The binder covered a patch of the photolyase/cryptochrome alpha/beta domain of Synechocystis cryptochrome DASH where helices, strands and loops brought aromatic and aliphatic side chains together with glutamines and arginine.

Target sequence: PTVLVWFRNDLRLHDHEPLHRALKSGLAITAVYCYDPRQFAQTHQGFAKTGPWRSNFLQQSVQNLAESLQKVGNKLLVTTGLPEQVIPQIAKQINAKTIYYHREVTQEELDVERNLVKQLTILGIEAKGYWGSTL

The starting binder, a 120-residue nanobody: QLQLVESGGGLVQPGGSLRLSCEASGFTLSGSEVGWYRQAPGKQRELVAYITIDGSTHYADSVKGRFTISRDNAKNTVYLQMNSLRPEDTAIYYCAKFEISTGGQMNIYWGKGTPVTVSS

Predicted structure:
Amino acid sequence: PTVLVWFRNDLRLHDHEPLHRALKSGLAITAVYCYDPRQFAQTHQGFAKTGPWRSNFLQQSVQNLAESLQKVGNKLLVTTGLPEQVIPQIAKQINAKTIYYHREVTQEELDVERNLVKQLTILGIEAKGYWGSTL
Amino acid sequence: QLQLVESGGGLVQPGGSLRLSCEASGFTLSGSEVGWYRQAPGKQRELVAYITIDGSTHYADSVKGRFTISRDNAKNTVYLQMNSLRPEDTAIYYCAKFEISTGGQMNIYWGKGTPVTVSS
């Protein structure tokens, strides 16, 4: 059996509660980050009028996380799409027992979580969300 | 050079239809995530429709049921069929291709946009 750690705005390994809980399960971990195209319509960094869009902080953070996971013998699956559709699809494909994630506080992110949990319930996959940061 | 070119915009009366095209040169769209965005005067750019590599689609609530995104691999083109157009659909429409490189870096390629005006 496998578990999934869904990285959201918590793009680091240090003091990462969902990852810590996934590690305590003793099961194989698939780490996933999903670029949500809805967020790029709202980016404060702006869109280029032509050519590639560039995001300093977000993309560097995702790359740093992927490198950090590689150093400990894992890897980050990076994809694009609506997380409430994509994350449950990946979880089903890998036959994941549990999805671990950090809970967010904005209404938009809460709506994403609600729809995601609904899909996971239909699939019989356990959702474990964690509040706050570790100290 | 990688380019996306939108076409099919124009002036149309409320209740009318338009089909926007996004044609790529320098790469293929068949293996790509593609989104249609729009920006109305004085407003922020917003996602209107999105198609995944495997063909799954998503729509903003404001256009659901009226707009349809589709892909034609033979023509290297993604379409946005816009039906039952309303004045609030007036905007410049942009297509965007998403690319994720090894290591998780995301690049977005934007077209120059095609204007759509819905007016009686």

All structures and binding changes here were computed by a model, and none was measured. Numbering is sequential along each chain, with no antibody scheme, and residues are the binder's unless marked as the target's.

N107V, in CDR3 of the starting design, left predicted binding essentially unchanged. The asparagine had only grazed target P52, W53 and Q59, and valine found no lasting partner, so there was probably little to lose. The nanobody shifted and formed contacts elsewhere, but the starting design remained the current lead.

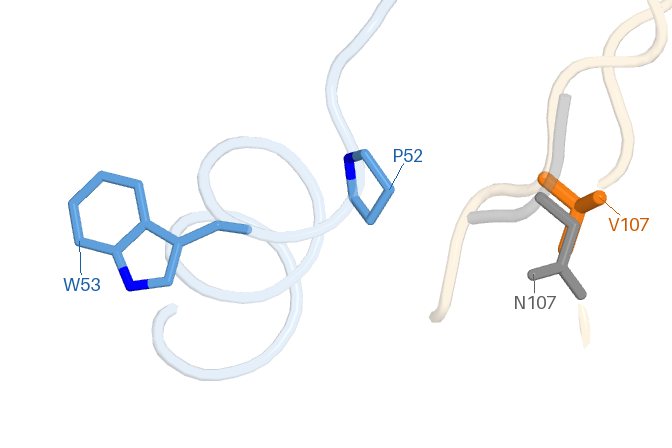
N107V is shown with the old side chain gray, the new one orange, and target P52 and W53 blue. Each close-up shows one of several predicted models, with close polar atoms joined by dashes; the description keeps to bonds found in a majority of the models.

E33P, in CDR1, brought a predicted gain and became the current lead. Both glutamate and proline merely brushed target T80, and framework Y37 lost its packing against target A41, so the contacts did not explain the gain. Proline may have helped by restricting the loop's backbone or by removing a charge.

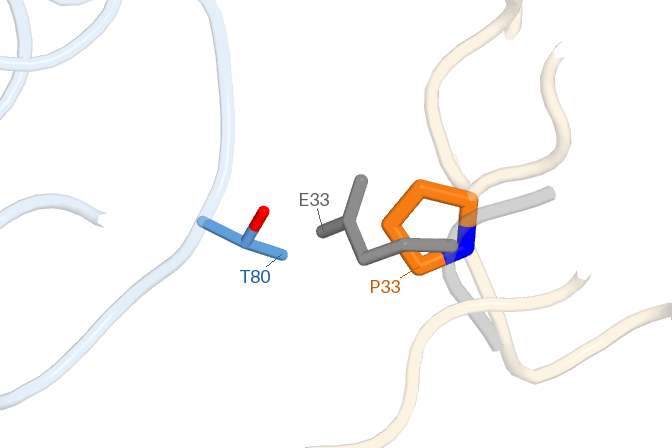
E33P is shown beside target T80.

H58Y+Q105Y made no appreciable difference to predicted binding and was not kept. In CDR2, tyrosine 58 rested on target L82 as histidine had. In CDR3, tyrosine 105 turned glancing contacts into packing against target Q59 and Q63, with a hydrogen bond to the latter. A fuller-looking interface was not enough here.

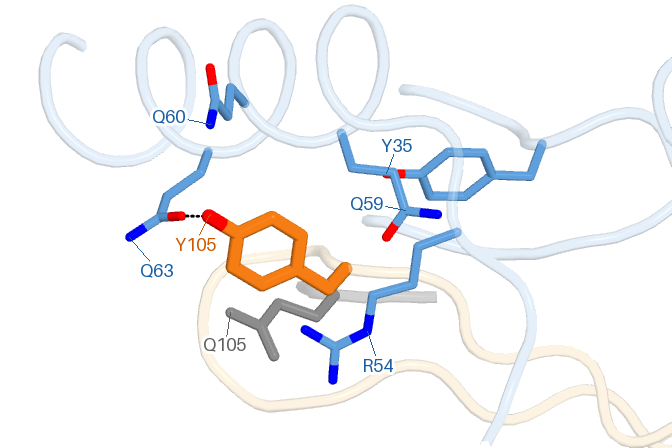
Q105Y is shown with target Y35, R54, Q59, Q60 and Q63.

M106L+I108V, both in CDR3, was predicted to stabilize the complex slightly and was carried forward. Leucine preserved methionine's packing against target Y35 and F40 and its backbone hydrogen bond to target Q59. The smaller valine kept a backbone hydrogen bond with target W53 but gave up packing against target F40 and W53. Leucine, being less flexible than methionine, may have settled on the aromatic rings at lower cost, though neither substitution was tested alone.

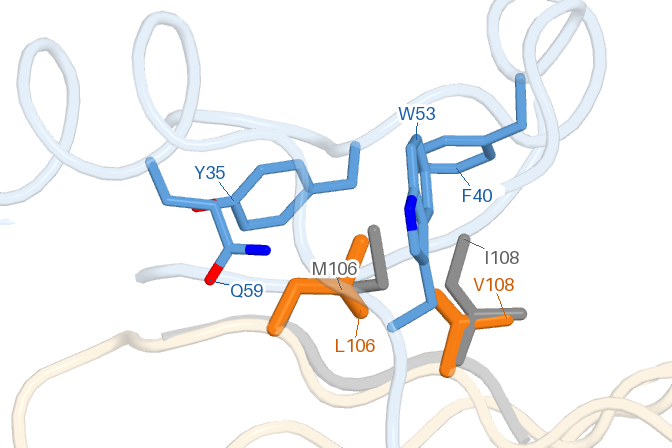
M106L+I108V is shown with target Y35, F40, W53 and Q59.

With H58Y+G103L, predicted binding stayed level, and the current lead stood. Position 58 still lay against target L82, while leucine 103 in CDR3, like glycine, hardly reached target Q63. The added bulk apparently found little use, and new backbone hydrogen bonds from W110 and G111 brought no net benefit.

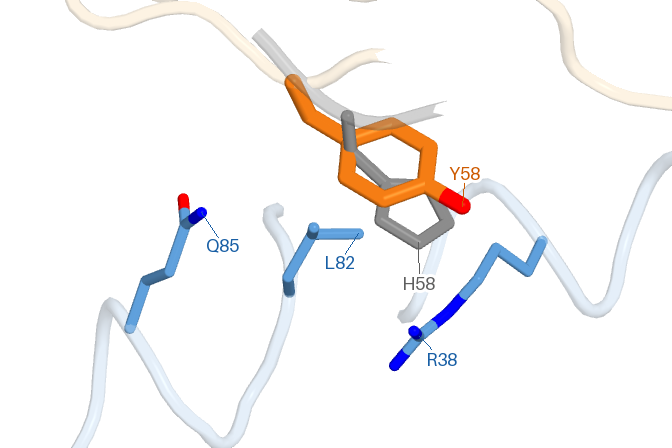
H58Y is shown with target R38, L82 and Q85.

Q105Y+L106P gave a predicted loss and was dropped. Tyrosine exchanged glutamine's hydrogen bond to target Q63 for bonds to target W53 and Q59, packing against both and against target Y35. Proline kept target Y35 but traded target F40 for W53, and the backbone hydrogen bond to target Q59 disappeared. I100 also left target V78. Because Q105Y had been tolerated earlier, suspicion fell on proline, which constrains the backbone and has no amide hydrogen to donate.

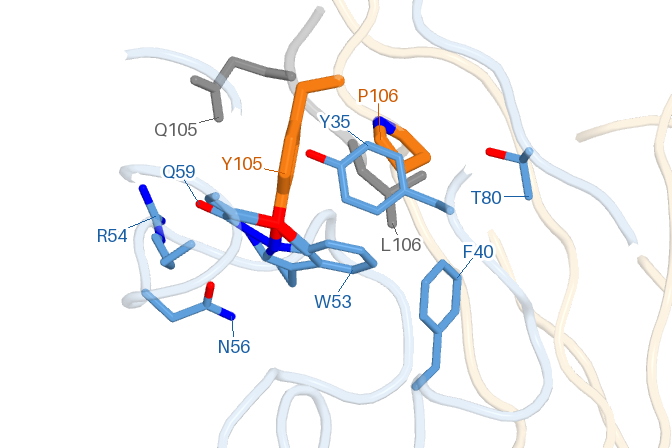
Q105Y+L106P is shown with target Y35, F40, W53, R54, N56, Q59 and T80.

Y50H+Q105N was predicted to destabilize the complex, leaving the current lead in place. In CDR2, tyrosine 50 had spanned target P37 and G81, whereas histidine reached only the proline. Asparagine, a carbon shorter than glutamine, lost the hydrogen bond to target Q63. Reduced reach at either position could have been responsible.

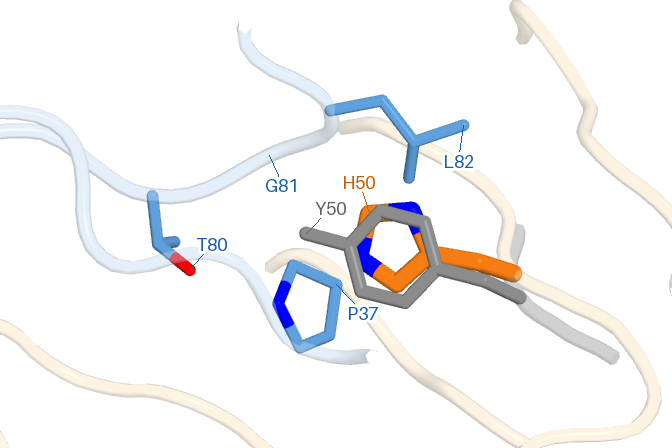
Y50H is shown with target P37, T80, G81 and L82.

P33T+Y50L+T57Q+N107I came out about even in predicted binding and was set aside. Threonine 33 formed a hydrogen bond to target T80, which proline had only brushed. Leucine 50 held target P37 and swapped target G81 for L82, while position 57 in CDR2 stayed at the fringe of target Q85. Isoleucine 107 kept target P52 and replaced a hydrogen bond to target R54 with packing. Gains may have offset losses, which included the backbone bond from L106 to target Q59.

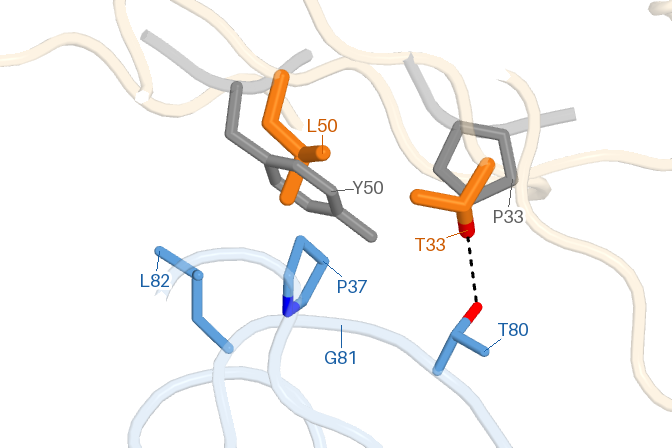
P33T and Y50L are shown with target P37, T80, G81 and L82.

H58Y+Q105Y, now on a lead carrying L106 and V108, produced no clear predicted change and was not adopted. Tyrosine 58 added target R38 to its contact with target L82, and tyrosine 105 packed against target Q63 while retaining a hydrogen bond to it. I100 lost target T79, perhaps cancelling those additions.

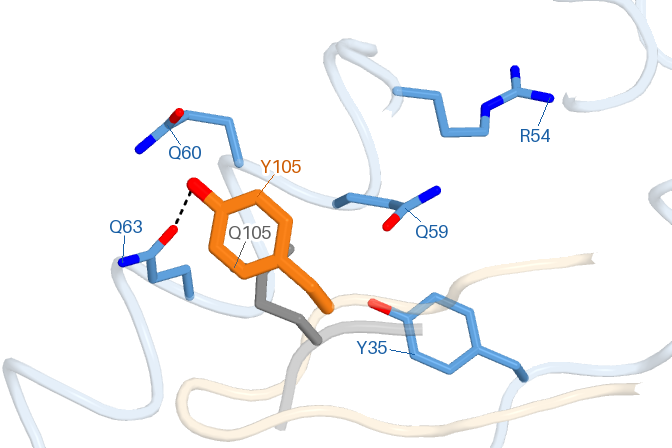
Q105Y is shown among target Y35, R54, Q59, Q60 and Q63.

Y50T+H58M+G104V+V108I led to a predicted loss and was discarded. Threonine 50 lost target G81 and scarcely met target P37. The other substitutions added packing: methionine 58 with target Q85, isoleucine 108 with target F40 and W53, and valine 104, in CDR3, with target V62, Q63, A66 and V78. Meanwhile, L47 lost target R38 and I100 lost target T79. Shrinking residue 50 may have been costly, or a side chain at 104 may have displaced its neighbours.

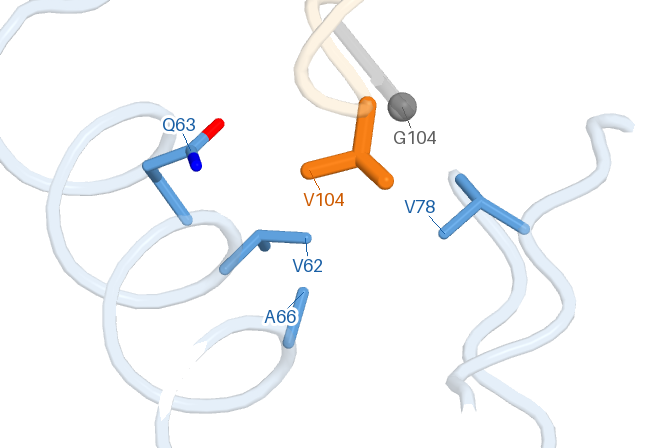
G104V is shown with target V62, Q63, A66 and V78.

For G104M+N107Q, the prediction was a less stable complex, so the current lead stayed. Methionine retained glycine's backbone hydrogen bond to target Y35 and added packing with target A66 and V78. Glutamine lost asparagine's contacts with target P52 and R54, and the nanobody moved. As in the G104V variant, L47 left target R38 and I100 left target T79, suggesting, without proving, that bulk at 104 disturbed the fit.

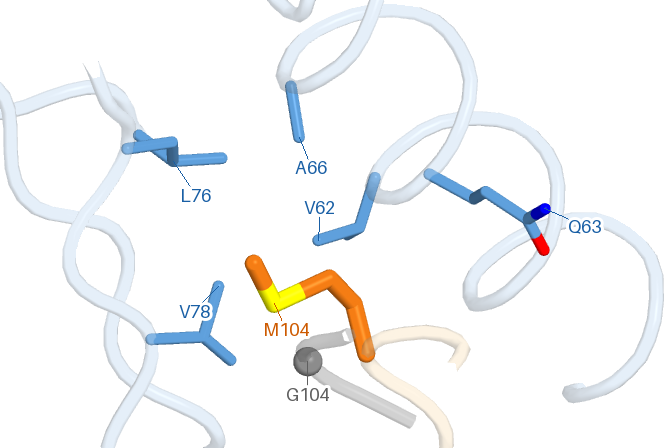
G104M is shown with target V62, Q63, A66, L76 and V78.

H58Y+S101D+G103L+Q105Y yielded a slight predicted gain and became the current lead. In CDR3, serine 101 had lacked a stable partner, whereas aspartate formed a salt bridge with the positively charged target R54. Tyrosine 105 replaced its predecessor's hydrogen bond with packing against target R54, Q59 and Q63, and the backbone of leucine 103 now bonded to target Q63. Tyrosine 58 added target R38. The other substitutions had been neutral in pairs, making S101D a plausible contributor, but the combination itself might have mattered.

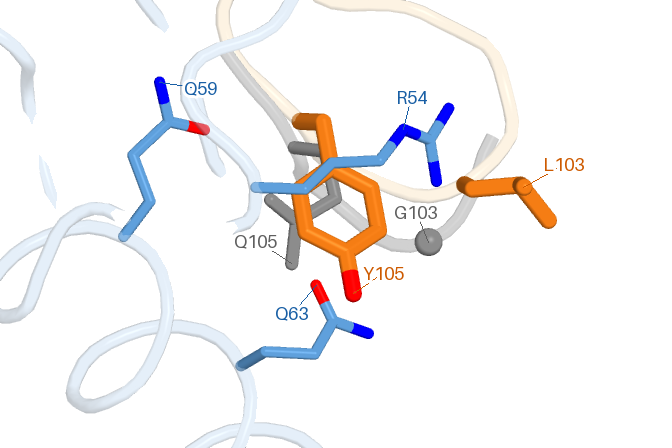
G103L and Q105Y are shown with target R54, Q59 and Q63.

T52S+I53V, in CDR2, was predicted to stabilize the complex and was kept. Threonine had only skimmed target Q85, isoleucine had no persistent contact, and neither smaller replacement engaged the target. Elsewhere, the D101 salt bridge vanished, along with packing of Y105 against target R54 and N107 against target P52. The contacts offered no explanation for this gain.

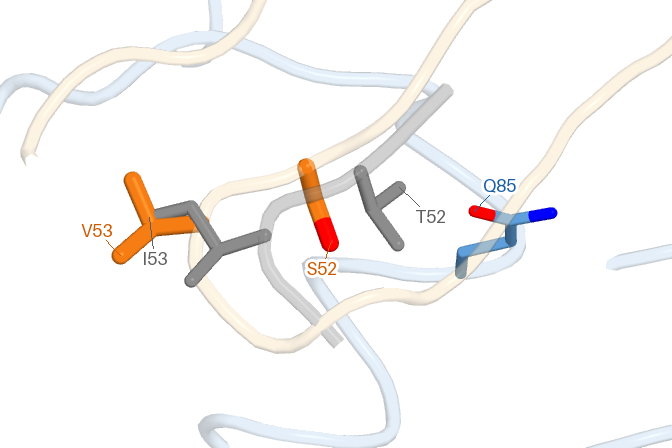
T52S+I53V is shown with target Q85.

L103G+L106P resulted in a predicted loss and was rejected. Position 103 made only a glancing contact with target Q63 either way. Proline packed against target Y35, W53 and Q59, but again gave up target F40 and the backbone hydrogen bond to target Q59, while I100 again left target V78. The repeated pattern implicated proline, although it was never tested alone.

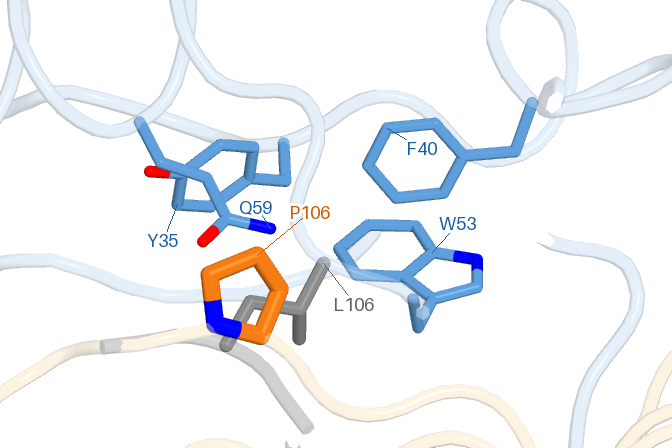
L106P is shown with target Y35, F40, W53 and Q59.

The best design overall carried E33P+T52S+I53V+H58Y+S101D+G103L+Q105Y+M106L+I108V. It showed a large predicted gain over the start, with moderate confidence in the modelled interface.

Its sequence: QLQLVESGGGLVQPGGSLRLSCEASGFTLSGSPVGWYRQAPGKQRELVAYISVDGSTYYADSVKGRFTISRDNAKNTVYLQMNSLRPEDTAIYYCAKFEIDTLGYLNVYWGKGTPVTVSS

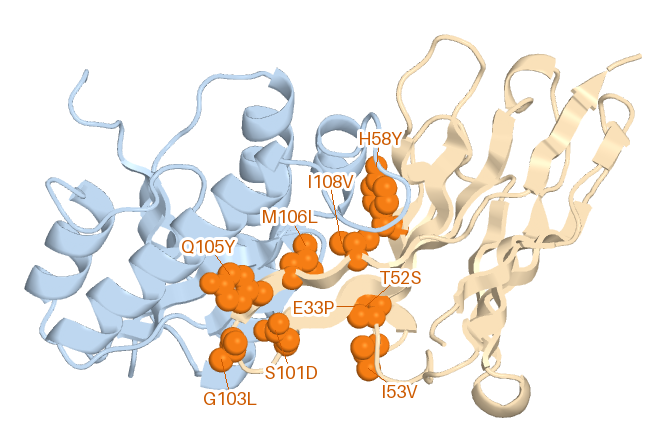
The final complex is shown with the target pale blue, the binder pale orange, and side chains that differ from the start as orange spheres.

Taken together, the predictions favored hydrophobic and aromatic coverage of this target. Framework L47, Y50 and F98 gathered around target P37, whose backbone accepted a hydrogen bond from binder Y37. I100 covered target Y35, V78 and T79, while L106 and V108 met target F40. Tyrosines suited positions 58, against target R38 and L82, and 105, against target Q59 and Q63, although that pair alone brought no predicted gain.

The predictions also favored proline at 33 and the smaller pair of serine 52 and valine 53, despite their scant contact. Position 106 appeared to need an aliphatic side chain such as leucine, and position 50 one with enough nonpolar reach, such as tyrosine or perhaps leucine. The choices to avoid, each inferred from combined substitutions, were proline at 106, histidine or threonine at 50, and bulky replacements for glycine 104.